Substitutions in a nanobody designed against DhaM

The target is the dihydroxyacetone kinase phosphoryl donor subunit DhaM from Macrococcus armenti.

Target sequence: MEILIVSHSEDVAKGTKVLLEQMAKDVVVKTTGGINGEIGTSIDDIIEMFDSVEGEAICFYDIGSSKMNIEMALEMNDYSNIHIAHYPVLEGAFLASVESILGKNTDEIFESLAQNFKEKIK

Starting nanobody (VHH), numbered sequentially along the chain: QVQLQESGGGLVQPGGSLRLSCIASGRTSYIIFSGWFRQVPGKERTFVSGIFAQNNTQYYVNSVKGRFTISRDRAKNTVYLQMNSLKPEDTAVYYCAAIDLSELVAYWGQGTQVTVSS

Modelled complex:
Amino acid sequence: MEILIVSHSEDVAKGTKVLLEQMAKDVVVKTTGGINGEIGTSIDDIIEMFDSVEGEAICFYDIGSSKMNIEMALEMNDYSNIHIAHYPVLEGAFLASVESILGKNTDEIFESLAQNFKEKIK
Amino acid sequence: QVQLQESGGGLVQPGGSLRLSCIASGRTSYIIFSGWFRQVPGKERTFVSGIFAQNNTQYYVNSVKGRFTISRDRAKNTVYLQMNSLKPEDTAVYYCAAIDLSELVAYWGQGTQVTVSS
């Protein structure tokens, strides 16, 4: 199972990945963020990341513009294996990473996310 | 700017018990997760147990479930790992870790040796 992070900031996305990999060495973490060294998200980069996923994935995002680009990417291709989490990106991705190394599936992880965090406004 | 100090390791017979302690000092108010990892020489450090600060949710790898218990004393900034029914395969250096997501950093202790031998 893979953890995906879409952030408007390249540094936040990469920093989160490095931290998660220290804690959950067997969890695959993929990130995208920033546009030419500036704040933003690229739908093409999101599609490239989604296309690279093997198996099931949970995708976290930071802000509404990242969410909009994710939603557009989901409309362009069949990504039924990619589950979008509307929960705090750092705390949620960390919890998901811990539960993934413990062998929980996506349904179980979403139950834990809902129990631990308030869902973002869609 | 968090320092972690482990204690409680040692030599014990199979079936014995040890209690590990991890005392945190410095700016601990942003720690969201604390836990224990272990490392056998020549192998990667692996997760053993952790506790989520917000709601005290506890996590254990399957090989230690029912034998190990993690707990926390907030007043003392201390995380404990009670290790019962110890087996030779539990022999490792045990490291305490604390996660600060606001700075995207993990803090690590120096490690404490646990040896389970007949």

All structures and binding changes described here are computational predictions, not experimental observations.

(1) Predicted binding after F33→G/F52→M/Y59→F is worse than that of the starting design. In CDR1, glycine removes the ring that lies against target F94 and V98. In CDR2, F59 lacks the tyrosine hydroxyl and loses the hydrogen bond to target E99, along with the contact with target L102. These losses appear to outweigh the gains, which include M52 reaching target F94 and F117.

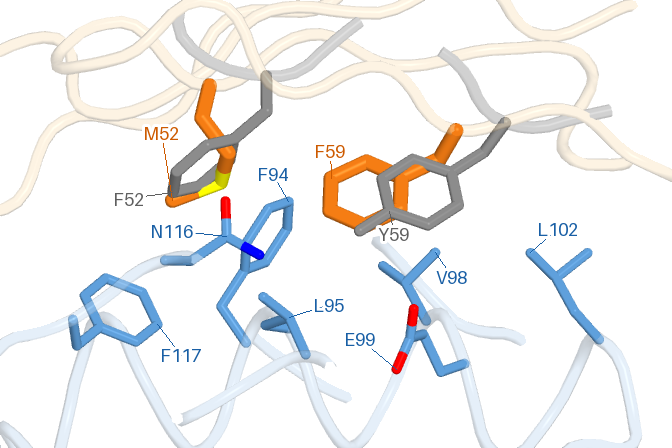
Y59→F and F52→M near target F94, V98, E99 and F117, with old side chains gray, new ones orange and target residues blue. In every panel, a dashed line is a polar contact in that particular model; the description keeps to bonds found in a majority of the models.

(2) The I32→L/F33→G/L101→V substitutions compromise predicted affinity. In CDR1, L32 keeps target F94 and adds E91, while V101 in CDR3 still meets target L90 and E91. The evident loss is again the packing of binder F33 against target F94 and V98, which makes glycine the likeliest cause, although it is not tested alone.

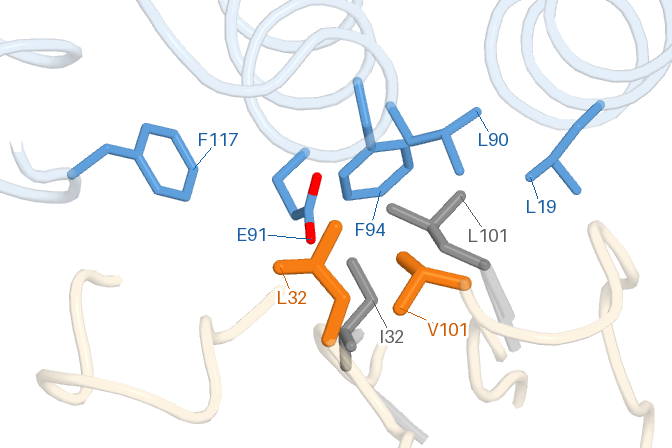
L101→V and I32→L beside target L90, E91 and F94.

(3) The computed verdict on L104→H/A106→L is greatly reduced binding. In the starting CDR3, L104 rests against target G15 and L90, and A106 grazes target L19, Q22 and M23. The candidate cannot be placed reliably on the target, so its contacts are unknown. Polar histidine plausibly suits the nonpolar site less well than leucine.

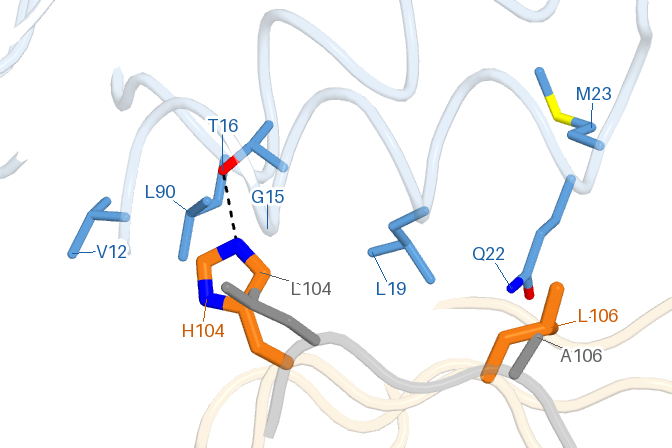
L104→H and A106→L with target G15, L19, Q22, M23 and L90.

(4) Introducing I99→V/L104→I leaves predicted affinity about unchanged. In CDR3, the smaller V99 still meets target L19, M23 and F94, and I104 keeps target G15 and L90 while adding L19. This helical surface seems to tolerate modest changes of shape among branched aliphatic side chains. The starting design remains the best design so far.

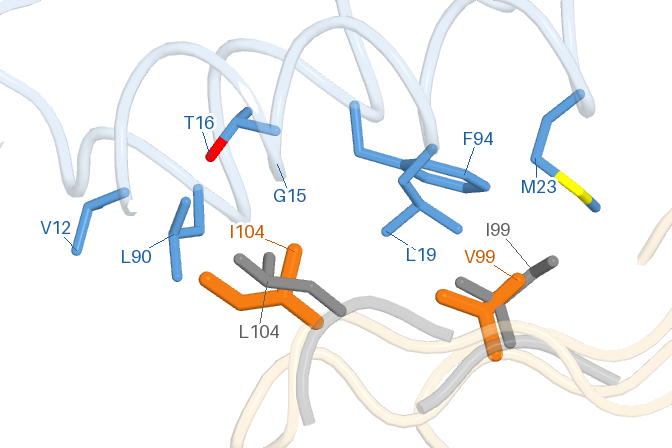
L104→I and I99→V near target G15, L19, M23, L90 and F94.

(5) Once I32→F/F33→Y/T57→L is made, the modelled interaction is strengthened. F32 spans target E91 and F94, where isoleucine reached only F94. Y33 keeps target F94 but loses V98, and L57 in CDR2, like the threonine before it, only brushes the target. The broader aromatic surface at position 32 is a plausible source of the gain, though its effect is not isolated. All three substitutions are carried forward.

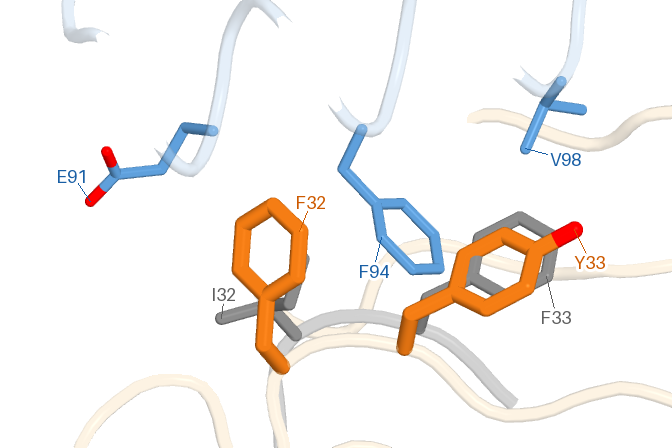
F33→Y and I32→F beside target E91, F94 and V98.

(6) For F32→P/F52→K/Y59→W, predicted binding is sharply down from the best design so far, and no dependable complex emerges. The replaced rings all engage the target: F32 at target E91 and F94, F52 at target F94 and L95, and Y59 at target V98, E99 and L102. Proline constrains the backbone, lysine brings charge to a nonpolar patch, and tryptophan lacks the tyrosine hydroxyl, so any of them could contribute.

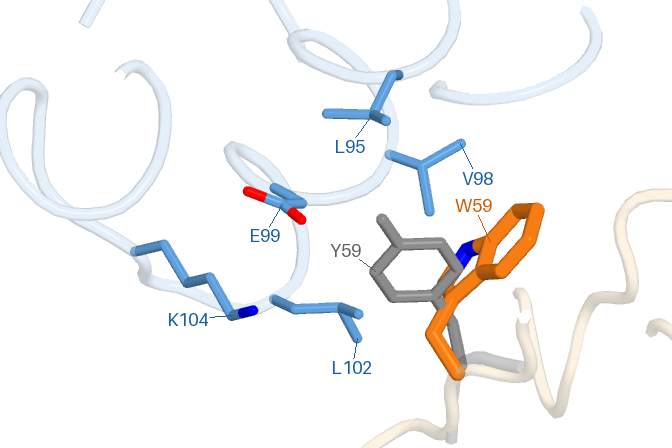
Y59→W laid onto the earlier design's pose, with target L95, V98, E99 and L102.

(7) Binding after A97→Y/L104→M/A106→L is predicted to be worse than that of the best design so far. In CDR3, Y97 newly reaches target M23 and L106 settles against target Q22, while framework W108 loses target M23. M104 lies along target V12, G15 and T16 but gives up L90. The added contacts may not compensate for the packing they replace.

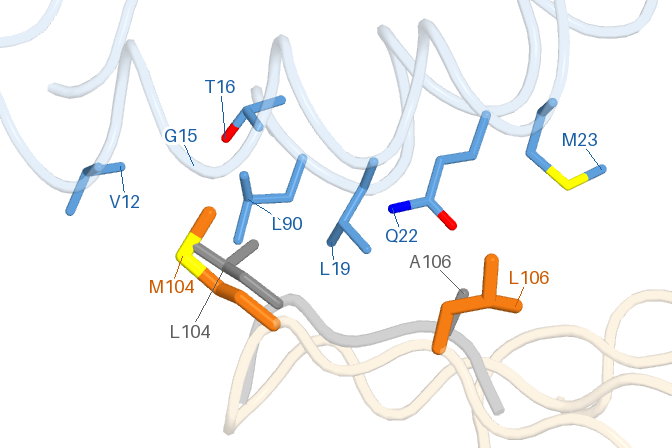
L104→M and A106→L near target V12, G15, T16, Q22 and L90.

(8) The Y33→T/I99→K/L104→T substitutions severely compromise predicted affinity, and the binding geometry becomes uncertain. Beforehand, Y33 meets target F94, I99 sits among target L19, M23 and F94, and L104 covers target G15 and L90. Burying lysine in such surroundings is generally costly, and the threonines offer less nonpolar surface, which together may explain the result.

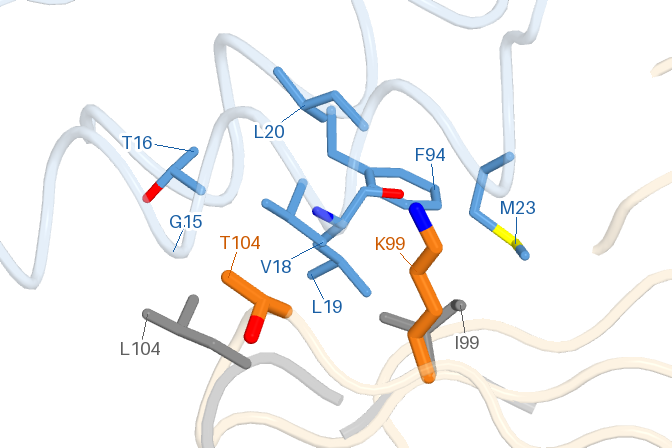
I99→K and L104→T superimposed on the earlier design's pose, with target G15, L19, M23 and F94.

(9) The verdict on Y33→M/L57→Y/L104→N is a large reduction in predicted binding. The candidate removes a ring from beside target F94, enlarges a peripheral residue near target L95 and N116, and puts an amide where leucine met target G15 and L90. No trustworthy structure shows which change matters, but the result fits candidates 3 and 8, which also make position 104 polar.

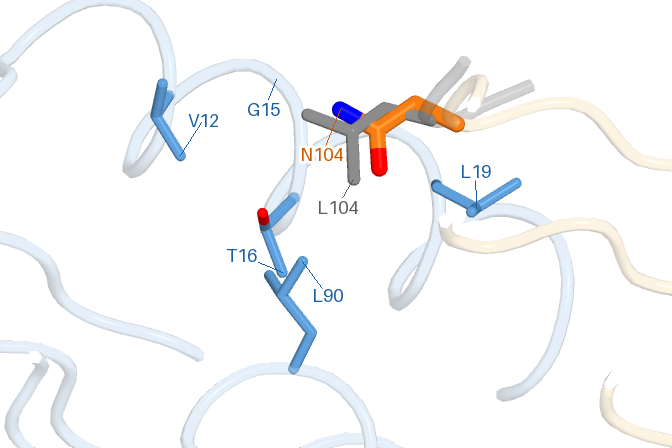
L104→N with target V12, G15, L19 and L90.

(10) Introducing F32→L/Y59→F greatly decreases predicted affinity and leaves the bound arrangement unresolved. Leucine replaces the ring against target E91 and F94, and phenylalanine cannot make the hydrogen bond to target E99. Both substitutions also occur in earlier weakened candidates, always with others, so their shares cannot be separated. Even conservative changes can evidently be costly at this pair of positions.

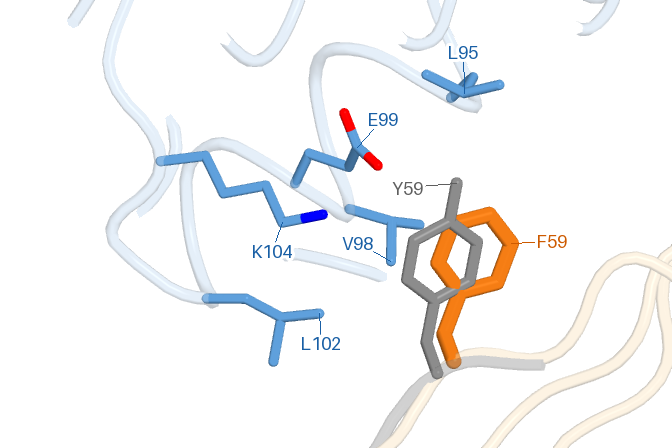
Y59→F with target L95, V98, E99 and L102.

(11) With L57→V/I99→L/L104→R in place, the modelled interaction is badly undermined. V57 remains peripheral, and L99 retains target L19, M23 and F94. R104, however, only skims target V12, T16, L19 and L90, where leucine fitted closely against target G15 and L90. A long, charged side chain at this largely nonpolar site is the most likely cause.

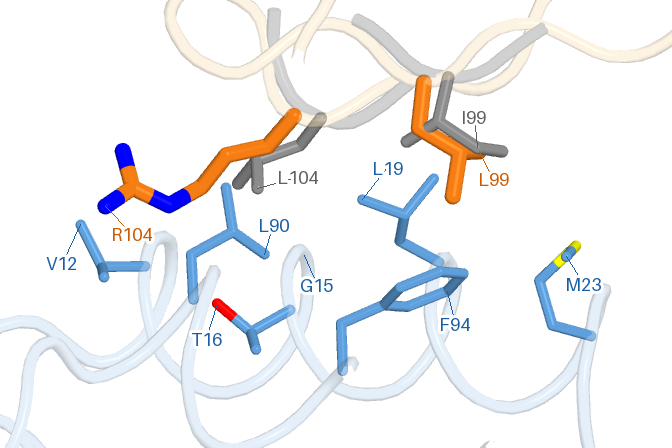
L104→R and I99→L near target G15, L19, M23, L90 and F94.

(12) For Y33→L/Y59→V, computed binding is steeply down, with no reliable placement on the target. Leucine removes the aromatic pairing with target F94. Valine cannot form the hydrogen bond to target E99 and is probably too short to cover target V98 and L102 as tyrosine does. Hydrophobic character alone seems insufficient at one or both positions.

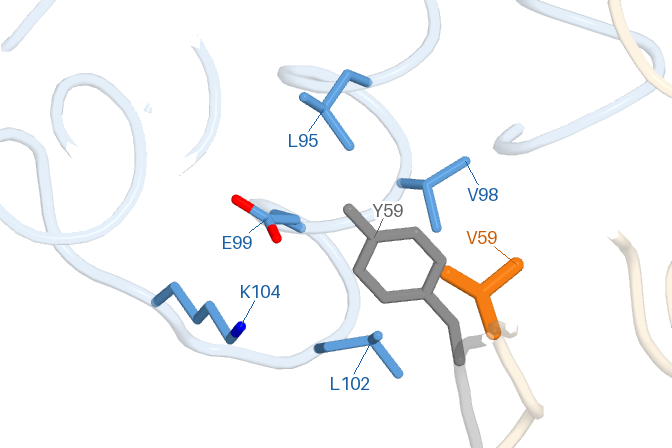
Y59→V with target V98, E99 and L102.

(13) Predicted binding after F52→V/L104→T/A106→W is worse than that of the best design so far. W106 forms a hydrogen bond to the backbone of target L19 and lies against target Q22, M23 and F94, but binder I99 and W108 lose target M23. V52 gives up target F94 and only grazes L95, while T104 leaves target G15 and hardly reaches L90. The tryptophan's contacts apparently do not offset the looser packing elsewhere.

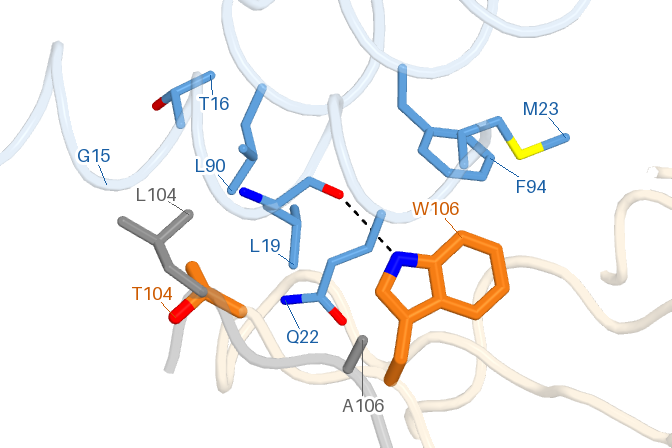
A106→W and L104→T beside target L19, Q22, M23, L90 and F94.

(14) The L57→I/Y59→M substitutions strongly compromise predicted affinity. I57 makes firmer contact with target N116 than leucine does. M59 meets target L95 and V98 but loses target L102 and E99, including the hydrogen bond. Every candidate that replaces Y59 has fared worse, which suggests that this site favors a ring carrying a hydroxyl.

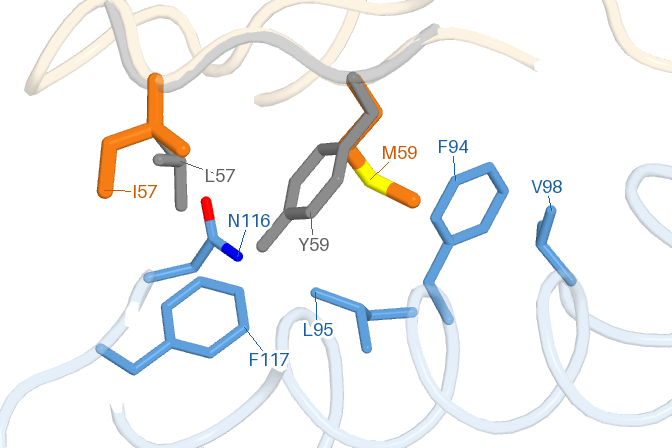
Y59→M and L57→I, with the old binder laid onto the new pose, near target L95, V98 and N116.

(15) The computed verdict on N55→I/A97→L is essentially unchanged binding. In CDR2, I55 trades a hydrogen bond to target N116 for packing against target N116 and F117. L97 makes only glancing contact with target M23, which binder W108 loses. The exchanges may roughly cancel, and neither substitution is kept.

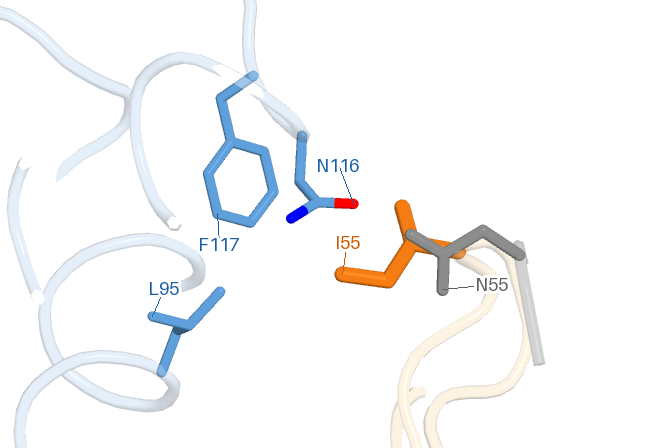
N55→I beside target L95, N116 and F117.

(16) Introducing Y33→F/A106→I increases predicted affinity. Position 33 returns to its original phenylalanine and still meets target F94, while I106 rests against target Q22, which alanine scarcely reached. Binder L101 gains target F94, although binder I99 and W108 lose target M23. Fuller packing at 106 or removal of a hydroxyl from nonpolar surroundings could account for the gain. Both substitutions are carried forward.

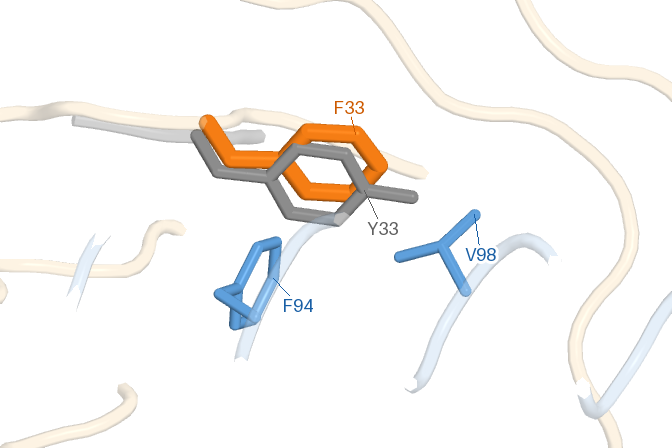
Y33→F beside target F94 and V98.

(17) Once F52→L/I99→V is made, the modelled interaction is strengthened. L52 gives up target F94 and L95 and only brushes N116, while V99 keeps target L19 and F94, so the direct contacts do not explain the gain. The smaller side chains may let the binder settle differently: its Q54 now forms a hydrogen bond to the backbone of target N116, F47 reaches target M23, and Y59 adds target L95. Both substitutions are kept.

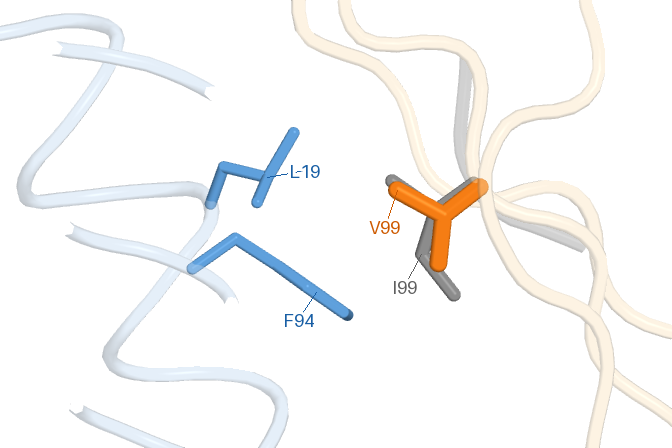
I99→V beside target L19 and F94.

(18) For F32→V/F33→Y, predicted binding is far down, and no credible complex is obtained. In the best design so far, F32 covers target E91, F94 and F117, and F33 meets target F94 and V98. Because Y33 is compatible with the improvement in candidate 5, loss of the ring at 32 is the likelier cause, though tyrosine may contribute.

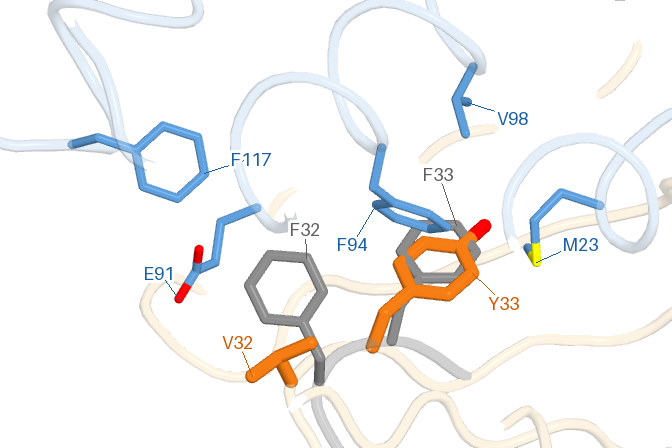
F33→Y and F32→V with target E91, F94, V98 and F117.

The best design overall is candidate 17, which differs from the starting nanobody by I32→F/F52→L/T57→L/I99→V/A106→I and is predicted to bind far better.

Final sequence: QVQLQESGGGLVQPGGSLRLSCIASGRTSYIFFSGWFRQVPGKERTFVSGILAQNNLQYYVNSVKGRFTISRDRAKNTVYLQMNSLKPEDTAVYYCAAVDLSELVIYWGQGTQVTVSS

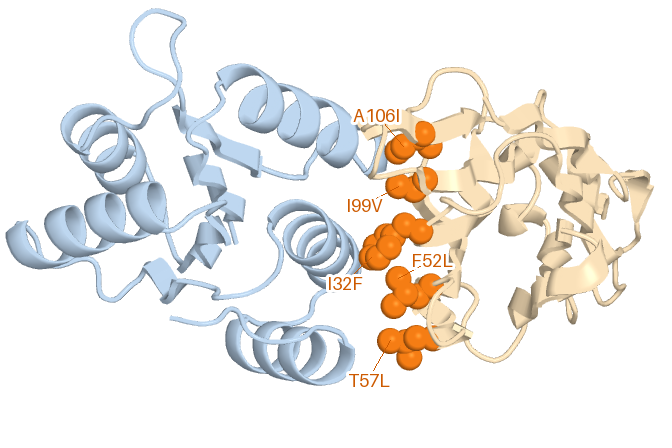
The final complex, with the target pale blue, the binder pale orange and the side chains that differ from the start as orange spheres.

The predictions favor a binder that covers the nonpolar helical surface around target L19, M23, L90, F94 and V98. In CDR1, they favor phenylalanine at both 32 and 33, against target F94. In CDR2, they favor tyrosine at 59, whose ring lies along target L95, V98 and L102 while it forms a hydrogen bond to target E99. In CDR3, branched aliphatic residues do best: valine or isoleucine at 99, leucine at 101, leucine or isoleucine at 104 against target G15 and L90, and isoleucine at 106 beside target L19 and Q22. Framework F37 and F47 cover target M23, and binder Q54 and N55 supply hydrogen bonds to target N116. Binder positions 52 and 55 appear to allow some change.

The predictions argue against glycine at 33, smaller residues in place of F32, any of the tested replacements for Y59, lysine at 52 or 99, and polar or charged residues at 104. Large aromatics at 97 or 106 add contacts, yet occur only in candidates with weaker predicted binding. Because every candidate combines substitutions, these preferences are inferences, best supported where a pattern recurs, as at positions 59 and 104.